The target was the TfoX C-terminal domain-containing protein from Gammaproteobacteria.

Target sequence: MNMRIRELQGLGKKSEEILNRAGISSVEEFMASDPFELYLTLKQSVPGVGLNFLYAMLGAQEHMHWQQIARERKTAILMRLDEMGIAP

Starting binder sequence: SFEDDSPELAERIDEIAERIEERLEALGYEVFTDAYENEPDGSPLARARSRAVYLIEEVDPELPPEDVDRMSFSELIRALEEAEAELIRRAQ

A model of the two together, with the target as the first chain:
Amino acid sequence: MNMRIRELQGLGKKSEEILNRAGISSVEEFMASDPFELYLTLKQSVPGVGLNFLYAMLGAQEHMHWQQIARERKTAILMRLDEMGIAP
Amino acid sequence: SFEDDSPELAERIDEIAERIEERLEALGYEVFTDAYENEPDGSPLARARSRAVYLIEEVDPELPPEDVDRMSFSELIRALEEAEAELIRRAQ
Repeated sequence: MNMRIRELQGLGKKSEEILNRAGISSVEEFMASDPFELYLTLKQSVPGVGLNFLYAMLGAQEHMHWQQIARERKTAILMRLDEMGIAP
Repeated sequence: SFEDDSPELAERIDEIAERIEERLEALGYEVFTDAYENEPDGSPLARARSRAVYLIEEVDPELPPEDVDRMSFSELIRALEEAEAELIRRAQ
């Protein structure tokens, strides 16, 4: 009740609206979600969902800037997406 | 933190970035401005940097993030101009 998705680091009103469309309506639901599964779902239907948004979701869960996620984890993230059969 | 980072160059970045954002929206893409509007530093220079890095990587995700993160404002401007040119080519 006290925290909104839009208040998480790297997220905001637009991110919240997109996540709401995917059925994620609370911070608790978002924190329990797998950003890779959300990415898969959203990329199929929302133009503009790309690696930067995936970085932002991961950063929001871990309280890290999306650029830090990109710098430190891009290779591992791409390997995970490849294992899932998802083009980045 | 970079020698040529200045309010004047940040304004230049913002002008090019706005055009890129408009082109992406015209092509039907959602632009997640959230990622750089809530910049923890909150300064116009930090926001302009984060905005530029975001858009450059969005248009050309093959660029290594560490290379873009090291760019000065002058280098970011040139990369943004290349990104803008690429979007113009995609619209043709």

All structures, and whether each change helped or hurt binding, were computed predictions that no experiment checked.

## Candidate 1

The binder changes N38Q and E39D were together predicted to be deleterious. Both sat in a loop. Glutamine kept the hydrogen bond that asparagine had made to the backbone of target L11, but aspartate lost glutamate's hydrogen bond and packing with target H65, perhaps because it was one carbon shorter. The starting design remained the incumbent.

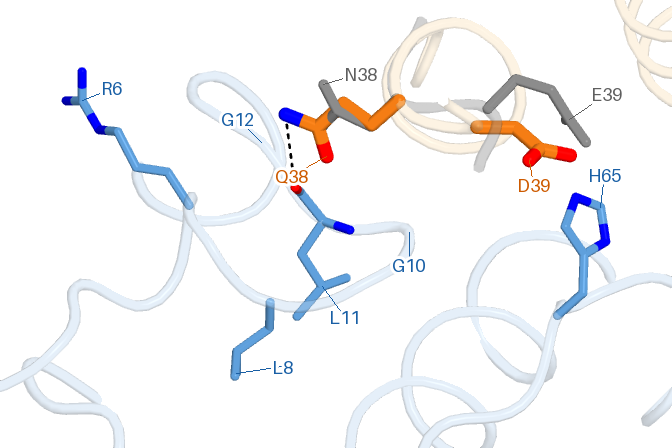
Binder changes N38Q and E39D, with old side chains in gray, new ones in orange, and target residues including L11, G12 and H65 in blue. Throughout, dashed lines are the polar contacts of just the one model drawn; the discussion ignores those that don't recur across predictions.

## Candidate 2

A35M, in the binder's second helix, was predicted to be strongly beneficial. Alanine had touched only target W66, through packing and a backbone hydrogen bond. Methionine kept both and also reached target N52 and A56. Its long, flexible, nonpolar side chain probably filled space that alanine had left empty. This candidate became the incumbent.

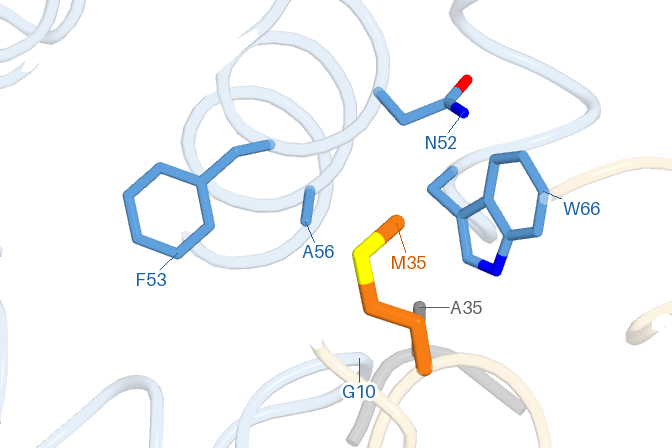
A35M among target residues N52, F53, A56 and W66.

## Candidate 3

Next came E30V with D69S, a pair predicted to be beneficial. Each traded a salt bridge for packing against the same target residue: K14 for the loop valine, R71 for the serine in helix 4. Valine also kept the contact with target V46 and the backbone hydrogen bond to target P47, while binder E57 gained contacts with target N52 and Y55. Neither change could be credited alone, and both were carried forward.

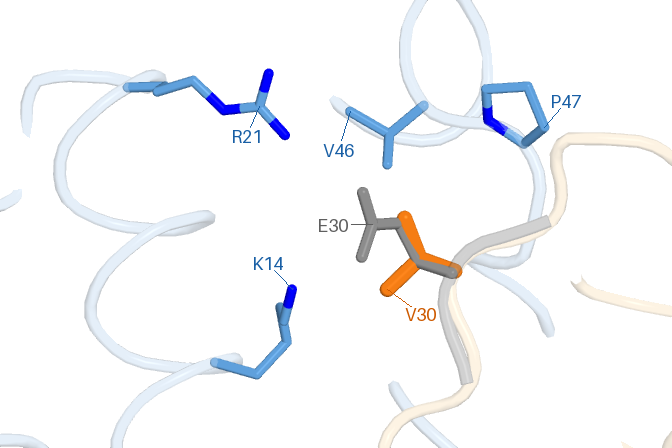
E30V beside target K14, V46 and P47.

## Candidate 4

E39Q and E66R were predicted to be strongly deleterious. In the binder's loop, glutamine lost the hydrogen bond to target H65, as aspartate had, suggesting that both length and charge mattered there. In helix 4, glutamate had only grazed target R71, and arginine, possibly repelled by the like charge, found no lasting partner. The incumbent stayed.

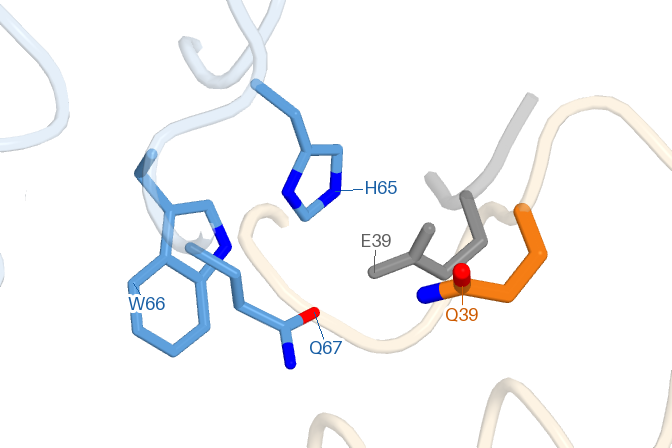
E39Q with target H65, W66 and Q67.

## Candidate 5

The combination of F32S and M35Q was predicted to be deleterious and was dropped. The binder's loop phenylalanine had rested against target K14, S15, I18, V49 and F53, whereas serine offered just a hydrogen bond to S15. Glutamine kept much of methionine's packing and hydrogen-bonded to the backbone of target N52. The new polar bonds apparently did not repay the lost nonpolar contact.

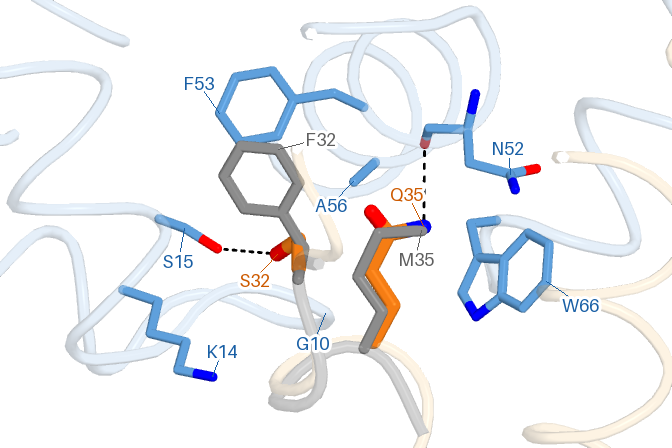
M35Q and F32S with target S15, N52, F53, A56 and W66.

## Candidate 6

E57Q in helix 3 and P65I in helix 4 were predicted to be highly deleterious. Glutamine gave up a salt bridge to target K74 and the packing and hydrogen bond with target Y55. Isoleucine still met target A70 and R71, but touched Q67 in place of K74. Binder P61 also lost its backbone hydrogen bond to that lysine, so disengagement from K74 was a plausible cause. Neither change was kept.

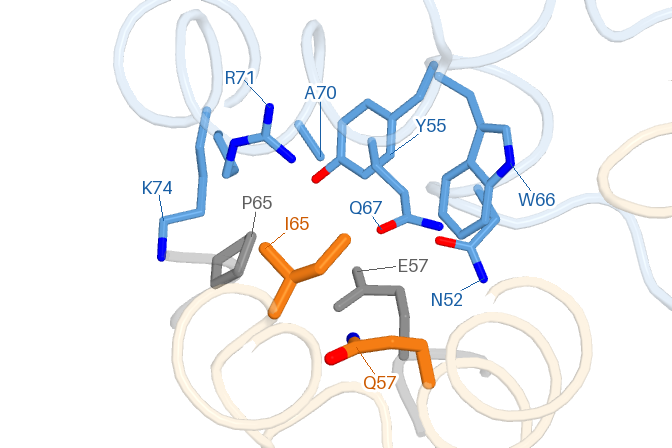
P65I and E57Q with target Y55, Q67, A70, R71 and K74.

## Candidate 7

For N38M with V53P, the predicted effect was strongly deleterious. The binder's loop asparagine had little contact to lose, but its valine had lain against target W66 and Q67, and neither replacement held a steady contact. Proline lacks a backbone amide hydrogen and may have distorted helix 3, where binder S50 lost its hydrogen bond to target Q67. The incumbent held.

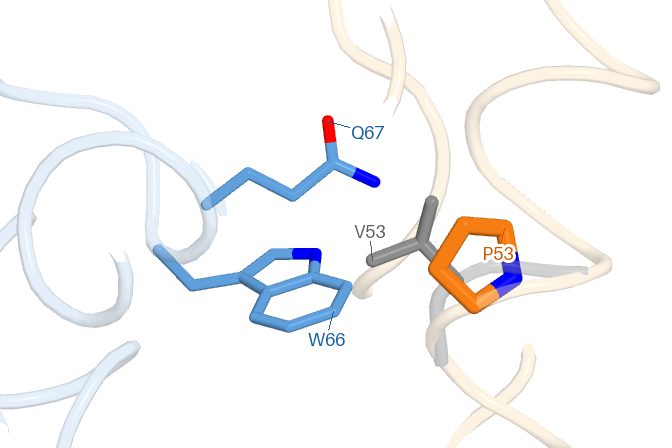
V53P near target W66 and Q67.

## Candidate 8

D34T and E57D were predicted to be strongly deleterious and were discarded. In helix 2, threonine still touched target G12 but lost aspartate's hydrogen bonds to the backbone of target K13 and K14. Those residues begin a helix, where exposed amides generally suit a carboxylate. At binder position 57, aspartate kept the salt bridge to target K74 but no longer reached target Y55.

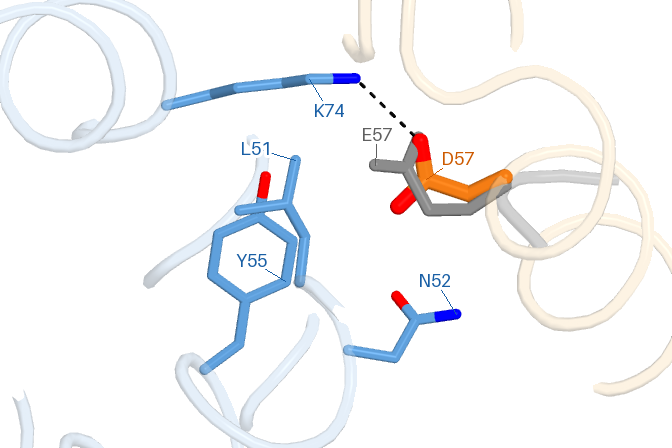
E57D with target N52, Y55 and K74.

## Candidate 9

A large deleterious effect was predicted for Y54A with S69D. In helix 3, alanine kept the backbone hydrogen bond to target N52 and contact with target W66, but lost tyrosine's packing against N52. Aspartate restored the salt bridge to target R71, while binder E57 lost contacts with target N52 and Y55. Removing the ring may have loosened this patch, although the pair did not isolate it. Both changes were dropped.

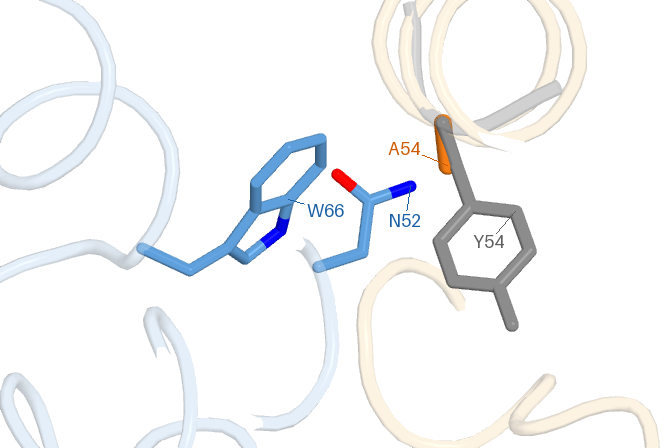
Y54A beside target N52 and W66.

## Candidate 10

M35S and Y54D were predicted to be deleterious. Both original binder residues had leaned on target N52 and W66. With small polar side chains in their place, the binder was modelled in a different pose, where serine scarcely met the target and aspartate formed a salt bridge with target K14. The two larger residues had probably helped set the orientation. The incumbent was retained.

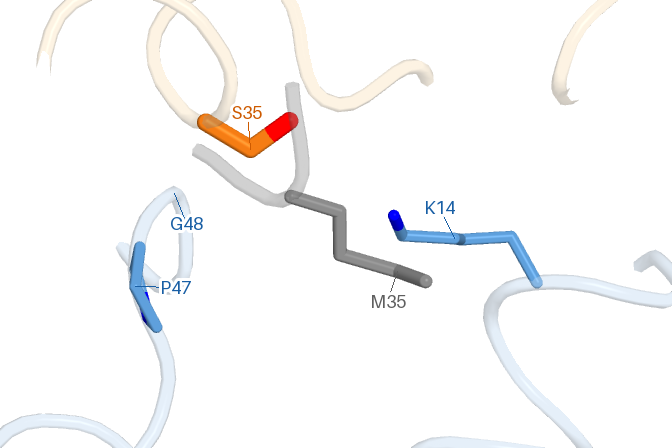
M35S near target K14, P47 and G48, with the old binder laid onto the new pose.

## Candidate 11

The reversion M35A, made alone, was predicted to be strongly deleterious. Alanine held on to target W66 but could not reach target N52 or A56. This mirrored the second candidate and supported the idea that filling that space mattered. Methionine stayed.

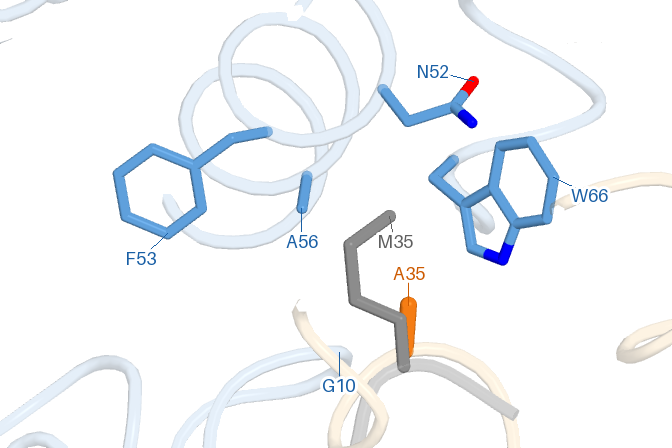
M35A with target N52, F53, A56 and W66.

## Candidate 12

G28D and E57L together were predicted to be beneficial. Binder loop position 28 only brushed target P47, before and after. Leucine surrendered glutamate's bonds to target Y55 and K74 and made little contact itself, so the direct contacts did not explain the gain. Elsewhere, binder L63 gained a backbone hydrogen bond to target K74, and binder D34 and E66 settled against target L11 and R71, respectively. This became the incumbent.

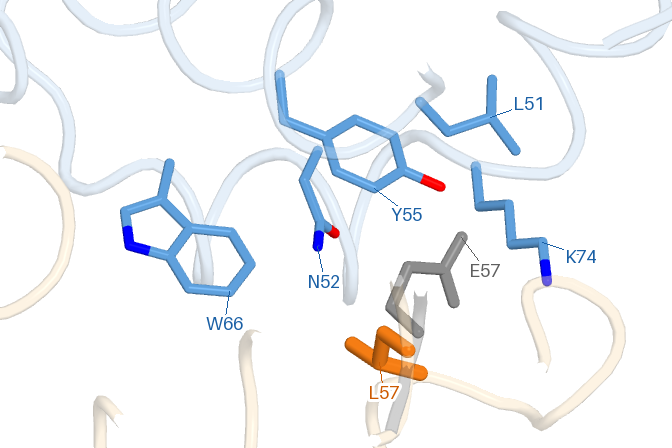
E57L with target N52, Y55, W66 and K74.

## Candidate 13

On its own, P65H was predicted to be highly deleterious. The binder's proline had nestled against target A70, R71 and K74, whereas histidine touched target Q67 and A70. Isoleucine had also lost K74 from this position, which suggested that proline's compact ring fitted the target helix better than larger side chains did. Proline was kept.

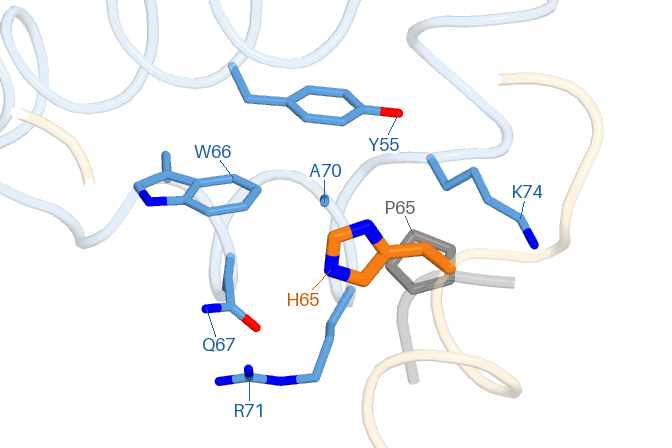
P65H facing target Q67, A70, R71 and K74.

## Candidate 14

F32Y was predicted to be strongly deleterious. Tyrosine added only a hydroxyl, yet it lost phenylalanine's packing with target K14, S15, I18 and V49, keeping just F53. The likely reading was a snug, largely nonpolar site with no good place for that polar tip. The incumbent stood.

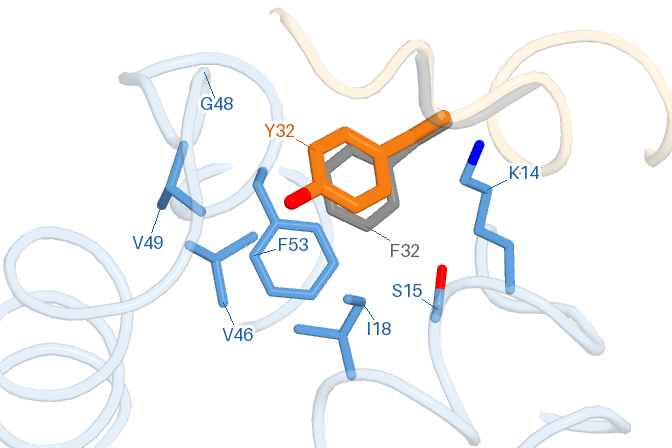
F32Y among target K14, S15, I18, V49 and F53.

## Candidate 15

Pairing Y29F with F32Q was predicted to be deleterious. At binder loop position 29, phenylalanine kept contact with target G48 but lost P47. Glutamine touched target I18 and F53 and hydrogen-bonded to the G48 backbone, but covered less of the site than the ring had. Its flexibility may have let it adapt where tyrosine could not. Neither change went forward.

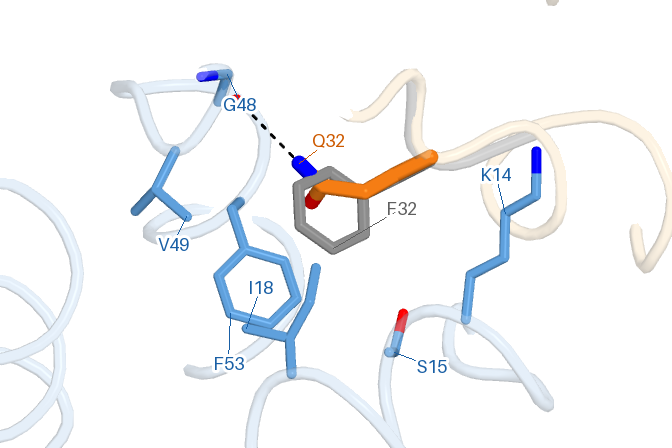
F32Q with target I18, G48, V49 and F53.

## Candidate 16

Y29W and V30T were predicted to be roughly neutral. Tryptophan lay against target P47 and G48 as tyrosine had. Threonine lost valine's contact with target V46 but added a hydrogen bond to the P47 backbone, perhaps an even trade. The incumbent was left in place.

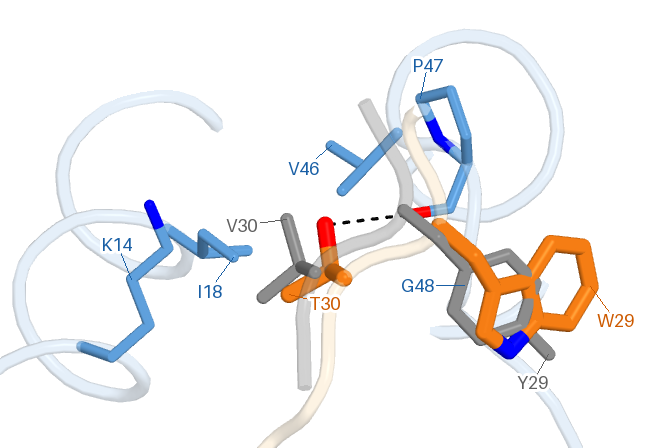
V30T and Y29W beside target K14, V46, P47 and G48.

## Candidate 17

For D28W, the prediction was essentially neutral. Both side chains merely skimmed target P47, so this binder loop position probably lay too far out for size or charge to matter much. Aspartate was retained.

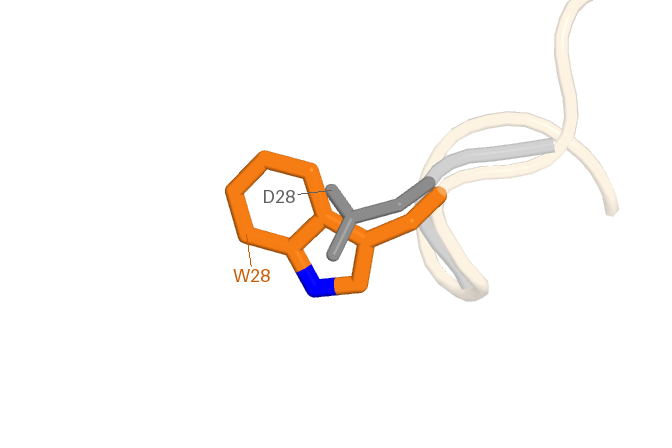
D28W, with no target residue close enough to be drawn.

## Candidate 18

D34W with E58H was predicted to be strongly deleterious and was not adopted. Tryptophan still touched target G12 but lost the hydrogen bond to its backbone, along with packing against target L11. In helix 3, histidine lost glutamate's hydrogen bond to target N52 and touched target G48 instead. Either missing carboxylate could have been responsible.

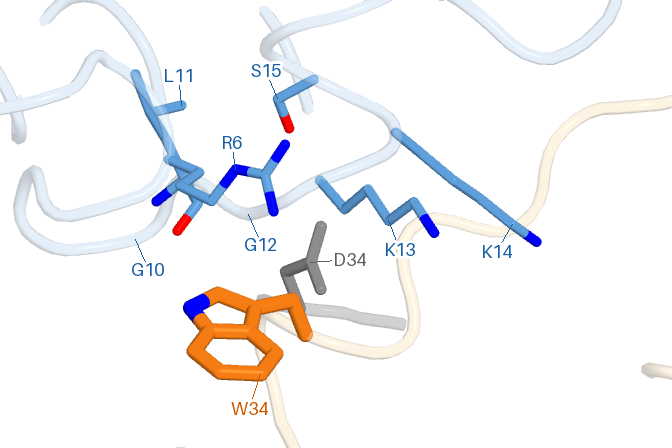
D34W near target L11, G12, K13, K14 and S15.

## The final design

The best design overall was candidate 12, which carried G28D, E30V, A35M, E57L and D69S. It was predicted to bind far better than the start, with a confidently modelled interface.

Final binder sequence: SFEDDSPELAERIDEIAERIEERLEALDYVVFTDMYENEPDGSPLARARSRAVYLILEVDPELPPEDVSRMSFSELIRALEEAEAELIRRAQ

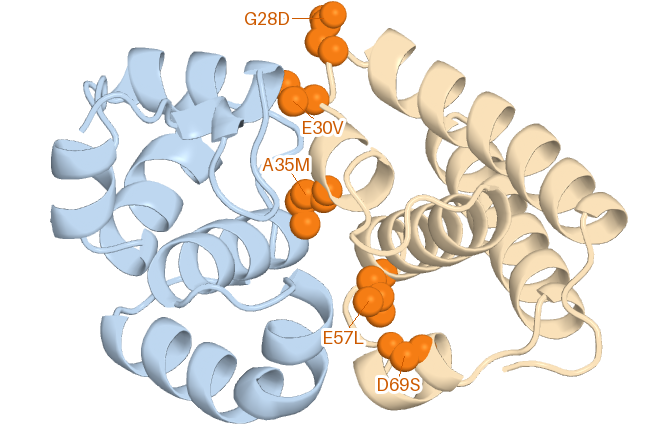
The whole final complex, with the target in pale blue, the binder in pale orange and side chains that differ from the start as orange spheres.

## What the predictions favored

The clearest preferences came from single changes. The predictions favored methionine at binder position 35, long and nonpolar enough to span target N52, A56 and W66. They favored phenylalanine at 32, against target I18, V49 and F53, and a compact proline at 65, against target A70, R71 and K74.

Paired changes gave less certain support to binder D34 at the target backbone around G12, binder E39 at target H65, and binder E58 at target N52. They likewise pointed to keeping the packing of binder V53 and Y54 against target Q67, N52 and W66. Binder position 28 was tolerant, and positions 29 and 30 accepted another aromatic and another small branched residue. Leucine at 57 and serine at 69 arrived in beneficial pairs, but their own contributions remained unresolved.

The predictions disfavored shrinking binder residue 35, adding polarity at 32, enlarging 65 and, more tentatively, putting proline into helix 3. Salt bridges were a poor guide, since both beneficial pairs gave some up. The modelled target seemed to favor closely fitted nonpolar side chains, supported by a few well-placed hydrogen bonds.